# Mutating a minibinder against a bacterial SH3 domain-containing protein

The target was a bacterial dipeptidyl-peptidase SH3 domain-containing protein from Alphaproteobacteria.

Target sequence: MLAMTGPSVSADPGCLPVRGDLAHIKLAGRYFVPHYAVPMPRALKSGAILRVFGRDDAEVIADLPAGETFNVLDIAGKWSWGQLGEDGAVGYVALSDLEAA

Starting binder: HHRESEEEILREVREFAKGIIERLERLVREEGEEDPETVARAFNALLHEANRFLAEKAKQSEEAYELAAEFFERFREIYERFFARRSSQ

Backbone model:
């Protein structure tokens, strides 16, 4: 059995916007992390998909309604990580699936 | 490398936190009519400064960690008061 040093980070498919060392600012006082973020709202394009990881082959959590708000908390490469609406599902959405600010 | 005394670290954290909160309070007072995205960007700019500065200081002292945690709770309170009102538009 090999000790794995690869990525252990995954999107939390629940509704709690905390990931490793980053959390939504609303969690300050309950979750102690070195970094917090304020959500940046973006409207979803038609066909947007919420995934467990920021990868094209990641497990799909849900197909998302066009026009609904995805609250972006982090951006890395071609992927955003955030929360649907104010208390909805948390995960990754491709930046190409978000309307421009 | 510079290693600061705990007294110096705590003073810097308190001064930093006060400065950011003052800028945040000013932003809330002056930007009440801006669109939500513009205000969120401004909040995040301040939070980015705080994340960078406080993460390093908080590792150097338990009391500095507690001051940083208190700062983020205060930041959250201001954020929630401001954005909760605006989210009802």
């Amino acid at each position: 059995m090999l000790a794995m040093t690869g990525p252990s980070v995954s999107a939390d498919p629940g509704c709690l916007p905390v990931r490793g060392d980053l959390a939504h600012i609303k969690l300050a006082g309950r979750y102690f992390v070195p970094h917090y973020a304020v959500p940046m709202p973006r409207a979803l394009k038609s066909g947007a998909i919420l995934r467990v990881f920021g990868r094209d082959d990641a497990e799909v959590i849900a197909d998302l309604p066009a026009g609904e708000t995805f609250n972006v908390l982090d951006i890395a490469g071609k992927w955003s990580w955030g929360q649907l609406g104010e208390d909805g599902a948390v995960g990754y959405v491709a930046l190409s699936d978000l309307e421009a600010a | 490398h510079h290693r600061e005394s705990e007294e110096e670290i705590l003073r810097e954290v308190r001064e930093f936190a006060k400065g950011i909160i003052e800028r945040l309070e000013r932003l809330v007072r002056e930007e009440g009519e801006e669109d939500p995205e513009t205000v969120a960007r401004a909040f995040n700019a301040l939070l980015h400064e705080a994340n960078r500065f406080l993460a390093e200081k908080a590792k150097q002292s338990e009391e500095a960690y507690e001051l940083a945690a208190e700062f983020f709770e205060r930041f959250r309170e201001i954020y929630e008061r401001f954005f909760a009102r605006r989210s009802s538009q």

All structures and binding changes described here were predicted by computation, not observed in experiments.

## Mutant 1: E37D/L47M/R76F

On binder helix 2, E37 formed a salt bridge with target R42, and L47 packed against target I25, Y36 and A37. On helix 3, R76 lay against target I25, K26 and A28, hydrogen bonding to the A28 backbone. This mutant was predicted to perform far worse than the starting design. D37 kept the salt bridge and M47 traded A37 for V38. F76, lacking a side-chain donor, lost A28, which may have contributed.

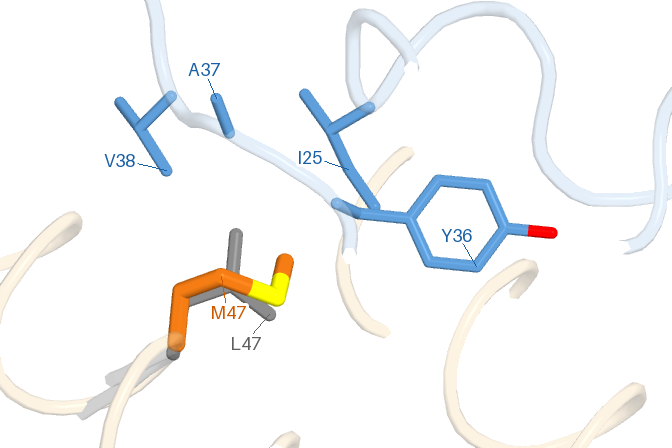
L47M beside target I25, Y36, A37 and V38, with the old side chain gray, the new one orange and target residues blue. The close-ups each come from a single predicted structure, whose polar contacts are dashed; the text goes by what most predictions agree on, which may be fewer bonds.

## Mutant 2: L47F/A69V/E80Q

Binder L47 sat against target I25, Y36 and A37, while on helix 3, A69 touched target F32 and E80 grazed K26. The computational screen predicted much weaker binding. No reliable complex emerged, so crowding by the larger F47 or V69 remained a guess.

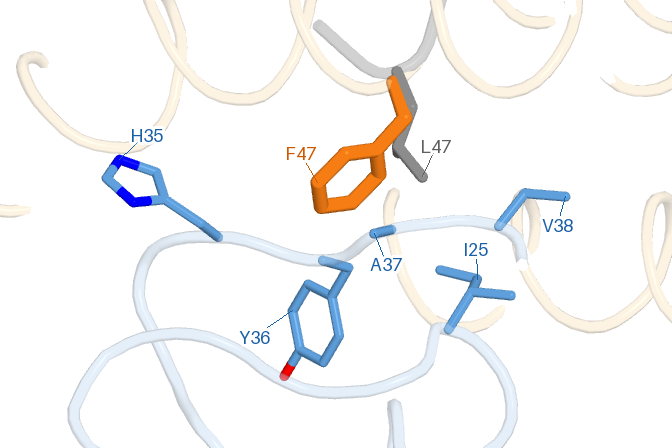
L47F overlaid on the earlier pose, near target I25, H35, Y36, A37 and V38.

## Mutant 3: F43Y/L47F/F72W

Three hydrophobic binder residues were enlarged: F43 against target V38, L47 against I25, and F72 against Y36. The combination was computed to be highly unfavorable for binding. The binder could not be placed confidently, perhaps because this patch had little spare room.

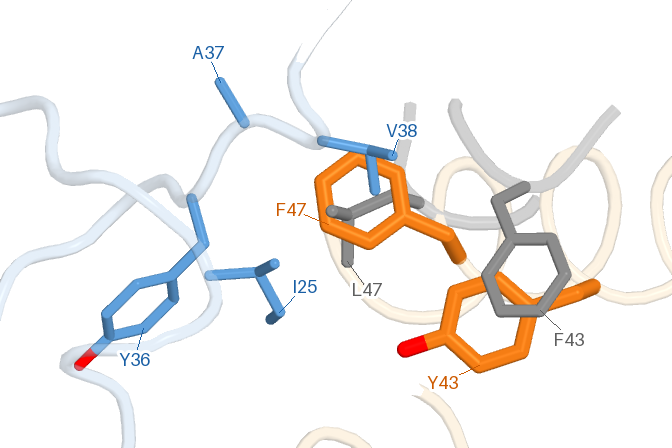
L47F and F43Y near target I25, Y36, A37 and V38.

## Mutant 4: A40L/E73K/R76Y

Binder A40, on helix 2, touched target M40. On helix 3, E73 touched target G29 and R76 bonded to the A28 backbone. The modelled mutant fell far below the starting design. L40 and K73 kept their partners, while Y76 held I25 and K26 but lost A28. Neither that loss nor the charge reversal at 73 was tested separately.

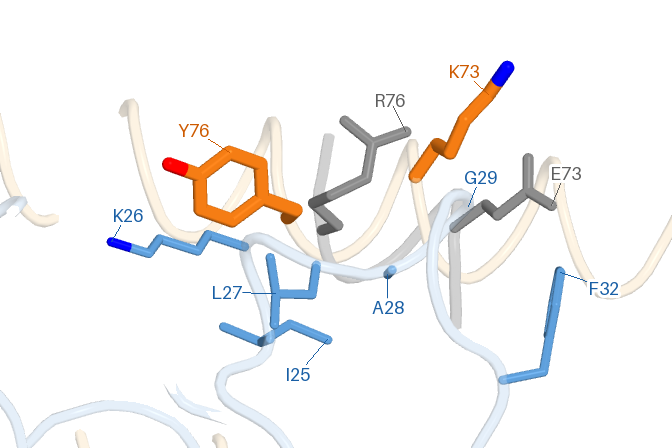
R76Y and E73K along target residues I25 to G29 and F32.

## Mutant 5: E37D/A40E/E73K

Binder E37 paired with target R42, A40 met M40, and E73 met G29. The screen predicted a large loss of binding and gave no trustworthy pose. Placing a charge against methionine may have been costly, though E37D and E73K had each appeared in an earlier poor mutant.

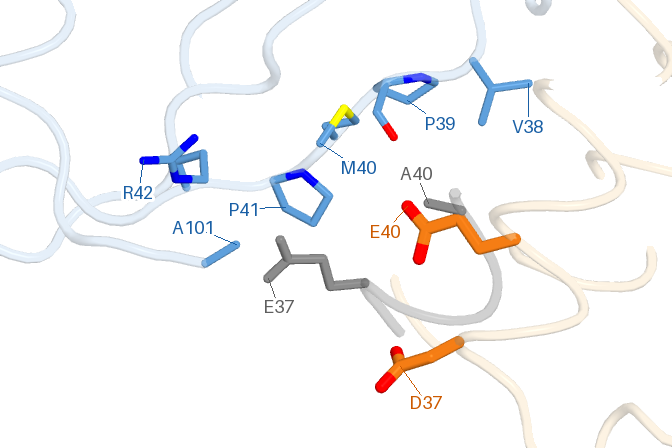
A40E and E37D near target V38 to R42 and A101.

## Mutant 6: L47Y/E73Y/R76L

Binder L47 and R76 both contacted target I25, and E73 bordered G29. These mutations were predicted to be strongly unfavorable, and the binding geometry was uncertain. Every mutant with an aromatic ring at 47 had now lacked a clear pose, suggesting limited space there.

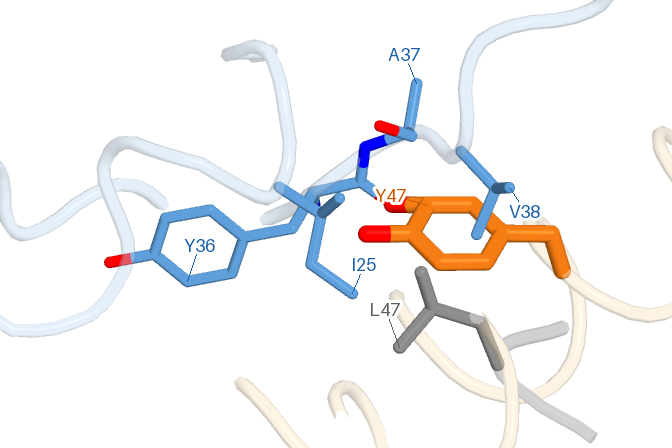
L47Y near target I25, Y36, A37 and V38.

## Mutant 7: A40L/N51S/A55Y

Along binder helix 2, A40 touched target M40, N51 packed against H35 and bonded to the Y36 backbone, and A55 only brushed P34 and H35. This mutant was predicted to outperform the starting design. L40 reached both M40 and P41, S51 kept the backbone bond, and Y55 covered F32, V33 and P34. Added nonpolar contact at both ends of the helix's binding face plausibly helped, although no mutation was isolated. All three were carried forward.

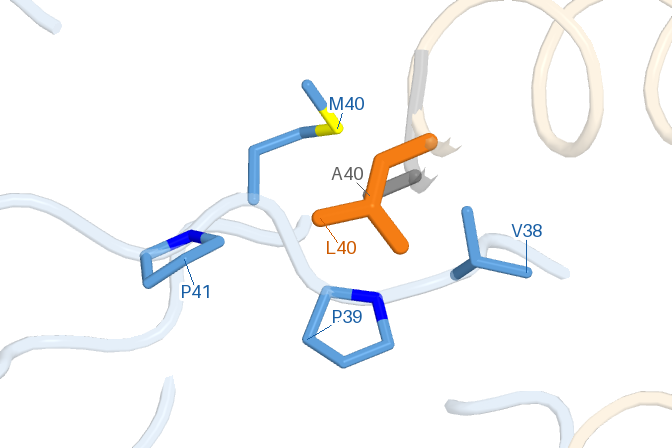
A40L beside target V38, P39, M40 and P41.

## Mutant 8: L40M/Y65W/R76W

Binder L40 contacted target M40 and P41, Y65 on helix 3 rested against F32, and R76 bonded to A28. Predicted binding was much weaker than for the best design so far. The binder shifted, with W65 reaching target G29 and W76 lying against H24, I25 and P39. The tryptophans may have displaced it, costing the E37 salt bridge and the F43 contact with target V38.

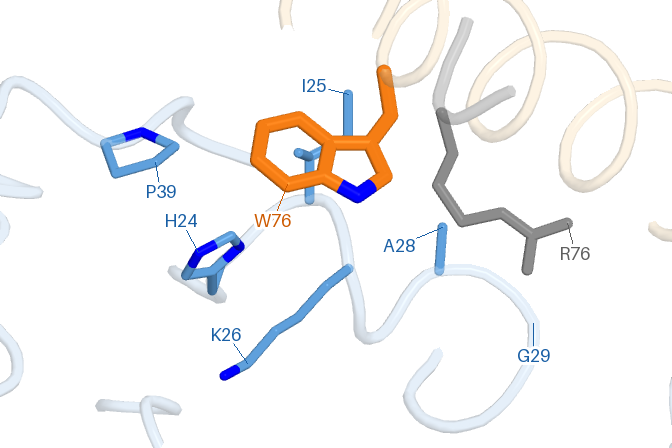
R76W among target H24, I25, K26, A28, G29 and P39.

## Mutant 9: D35S/R76Y/R86K

Binder D35, in a loop, and R86, on helix 3, had no consistent target partners, whereas R76 contacted target I25, K26 and A28. The set was computed to be roughly neutral for binding and was not kept. S35 and K86 made no steady contacts either. Y76 lost the A28 bond but packed against H24, I25 and K26, so that bond appeared dispensable here, perhaps offset by ring packing.

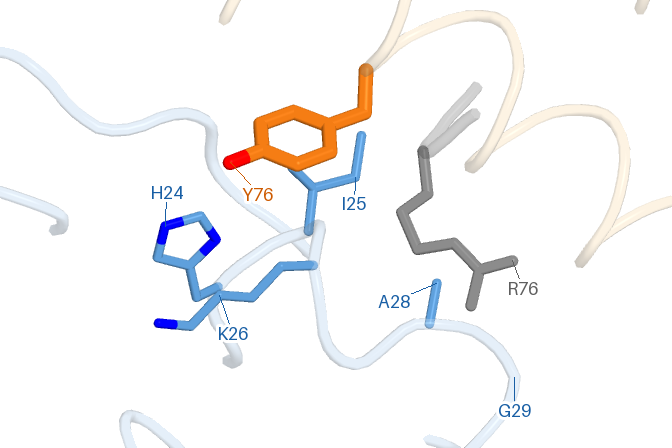
R76Y beside target H24, I25, K26, A28 and G29.

## Mutant 10: E37D/N44V/R76Q

Binder E37 paired with target R42, N44 on helix 2 hydrogen bonded to the V38 backbone, and R76 to that of A28. The prediction placed this mutant far behind the best design so far, without a dependable pose. Valine cannot make the side-chain bond of N44 and suits helices poorly, offering one possible explanation.

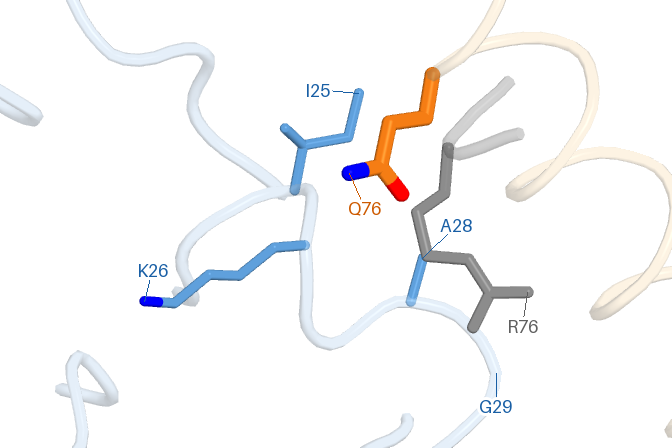
R76Q near target I25, K26, A28 and G29.

## Mutant 11: A58G/R76Y/Y79F

Binder A58, on helix 2, touched target F32. R76 bonded to A28, and Y79, on helix 3, spanned I25, V38 and P39. The screen predicted sharply weakened binding. G58 nearly lost F32, F79 lost I25, and Y76 packed as in mutant 9. Since R76Y had been tolerated there, suspicion fell on the other two mutations, particularly the helix-destabilizing glycine.

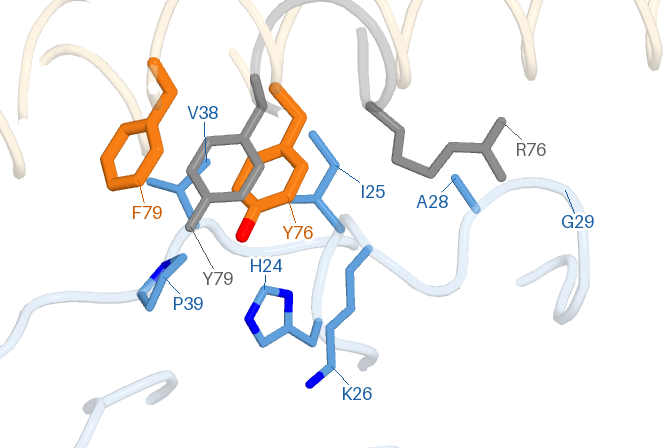
R76Y and Y79F near target H24, I25, K26, A28, G29, V38 and P39.

## Mutant 12: L40K/L47M/Y55Q

Binder L40 covered target M40 and P41, L47 met I25, Y36 and A37, and Y55 covered F32 to P34. The combination was predicted to be very unfavorable. K40 traded P41 for V38, M47 made only glancing contacts, and Q55 lost F32 and V33 while bonding to H35. That new bond apparently could not repay the lost packing.

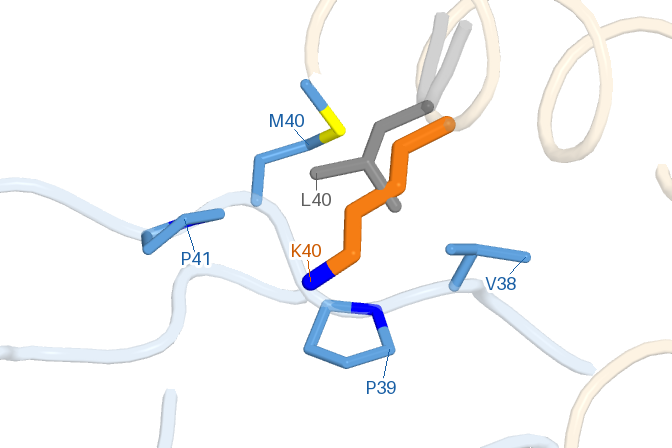
L40K beside target V38, P39, M40 and P41.

## Mutant 13: E37V/Y65V/R76A

Binder E37 contacted target R42 and A101, Y65 met F32, and R76 spanned I25, K26 and A28. In the model, this mutant performed much worse than the best design so far. V37 lost the salt bridge, V65 still touched F32, and A76 retained only I25. The smaller side chains probably surrendered too much charge pairing and surface contact.

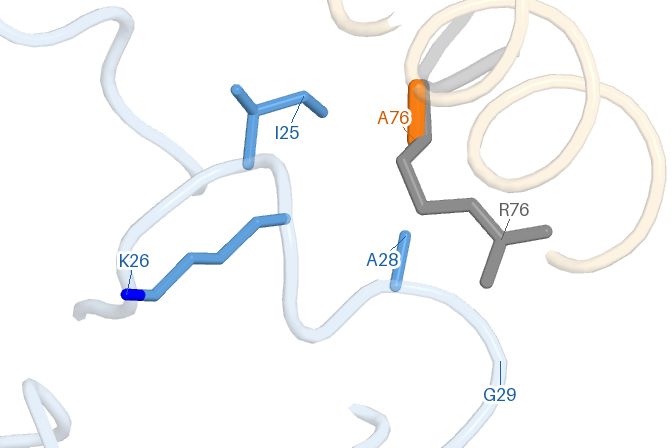
R76A near target I25, K26, A28 and G29.

## Mutant 14: A68W/F72Y/R76V

On binder helix 3, A68 touched target F32, F72 met F32 and Y36, and R76 bonded to A28. The screen predicted weaker binding. W68 reached G29, F32 and Y36, and Y72 met I25, A28 and Y36, but V76 kept only I25. Binder A69, E73 and Y79 each lost a contact, suggesting that the added bulk disturbed neighboring packing.

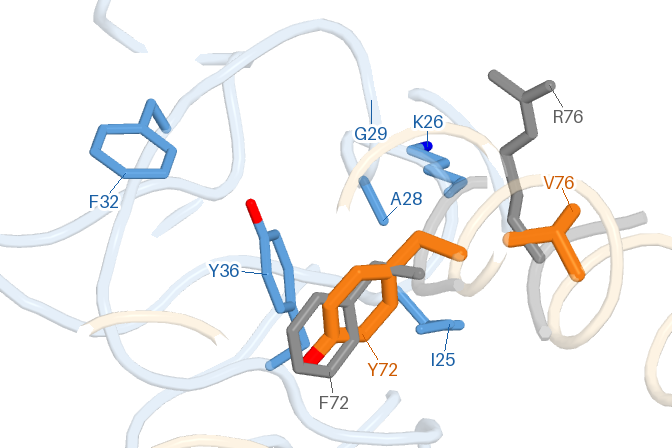
F72Y and R76V among target I25, K26, A28, G29, F32 and Y36.

## Mutant 15: L47E/Y55F/Y79V

Binder L47 packed against target I25, Y36 and A37, Y55 against F32 to P34, and Y79 against I25, V38 and P39. The set was predicted to be favorable for binding. E47 hydrogen bonded to target H35 and the Y36 backbone, while F55 kept F32 and P34, and V79 kept V38. Binder S51 gained a bond to H35, and F83 reached P39. The polar network around H35 plausibly helped, though the mutations were only tested together. All three were retained.

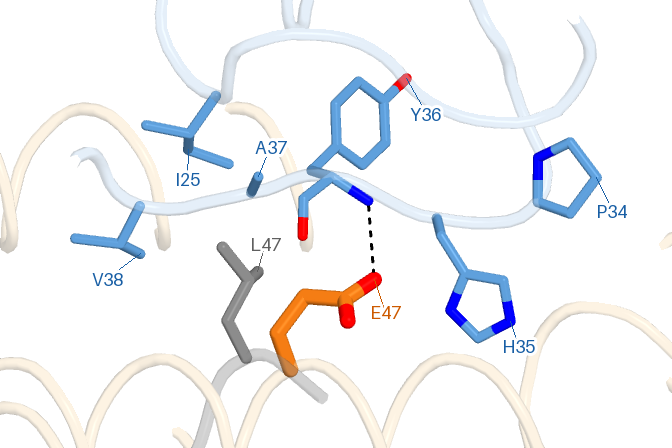
L47E beside target I25 and P34 to V38.

## Mutant 16: R41K/Y65W/R76F

Binder R41, on helix 2, skimmed target M40, Y65 rested against F32, and R76 still bonded to A28. This mutant was predicted to be far inferior to the best design so far. With no credible pose, the cause was unclear, although Y65W and R76F had each featured in an earlier large decline.

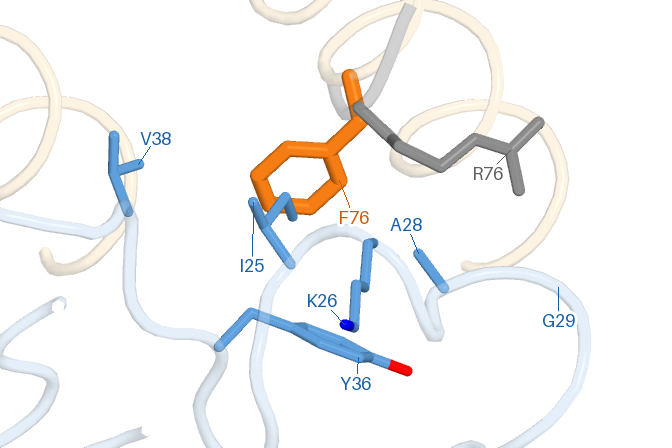
R76F overlaid on the earlier pose, near target I25, K26, A28, G29, Y36 and V38.

## Final design and target preferences

Mutant 15 was the best overall, carrying A40L/L47E/N51S/A55F/Y79V relative to the start, with a confidently modelled interface and better predicted binding.

Final binder: HHRESEEEILREVREFAKGIIERLERLVREEGEEDPETVLRAFNALEHEASRFLFEKAKQSEEAYELAAEFFERFREIVERFFARRSSQ

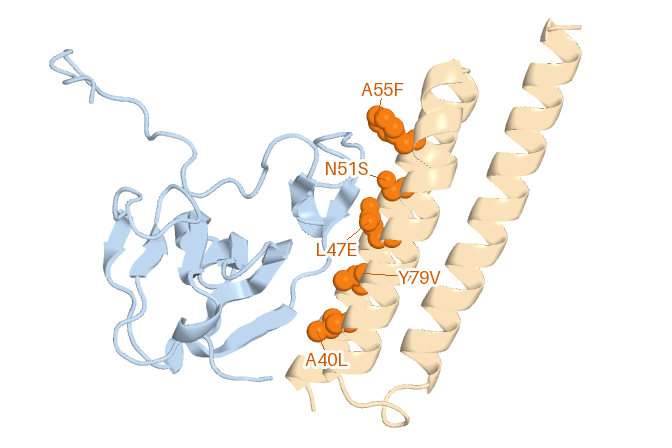
The final complex, with the target pale blue, the binder pale orange and the mutated side chains as orange spheres.

On binder helix 2, the predictions favored hydrogen-bonding side chains facing the target's exposed backbone and H35: N44 toward V38, E47 toward H35 and Y36, and S51 toward P34 and H35. Around them, they favored leucine at 40 against target M40, an aromatic ring at 55 against F32 and P34, and glutamate at 37 opposite R42.

Nonpolar packing completed the modelled interface, with binder A58, Y65, A68 and A69 around target F32, F72 on Y36, F75 on I25, F43 and V79 on V38, and F83 on P39. Position 76 appeared to need a long or broad side chain against target I25 and K26. Arginine also bonded to A28, but tyrosine was tolerated in one background.

The predictions disfavored mutants with aromatic rings or methionine at 47, charges at 40, tryptophan at 65, glycine at 58, small residues at 76, or replacements of E37, N44 or E73. Because every mutant combined three mutations, these position-specific preferences remained inferences.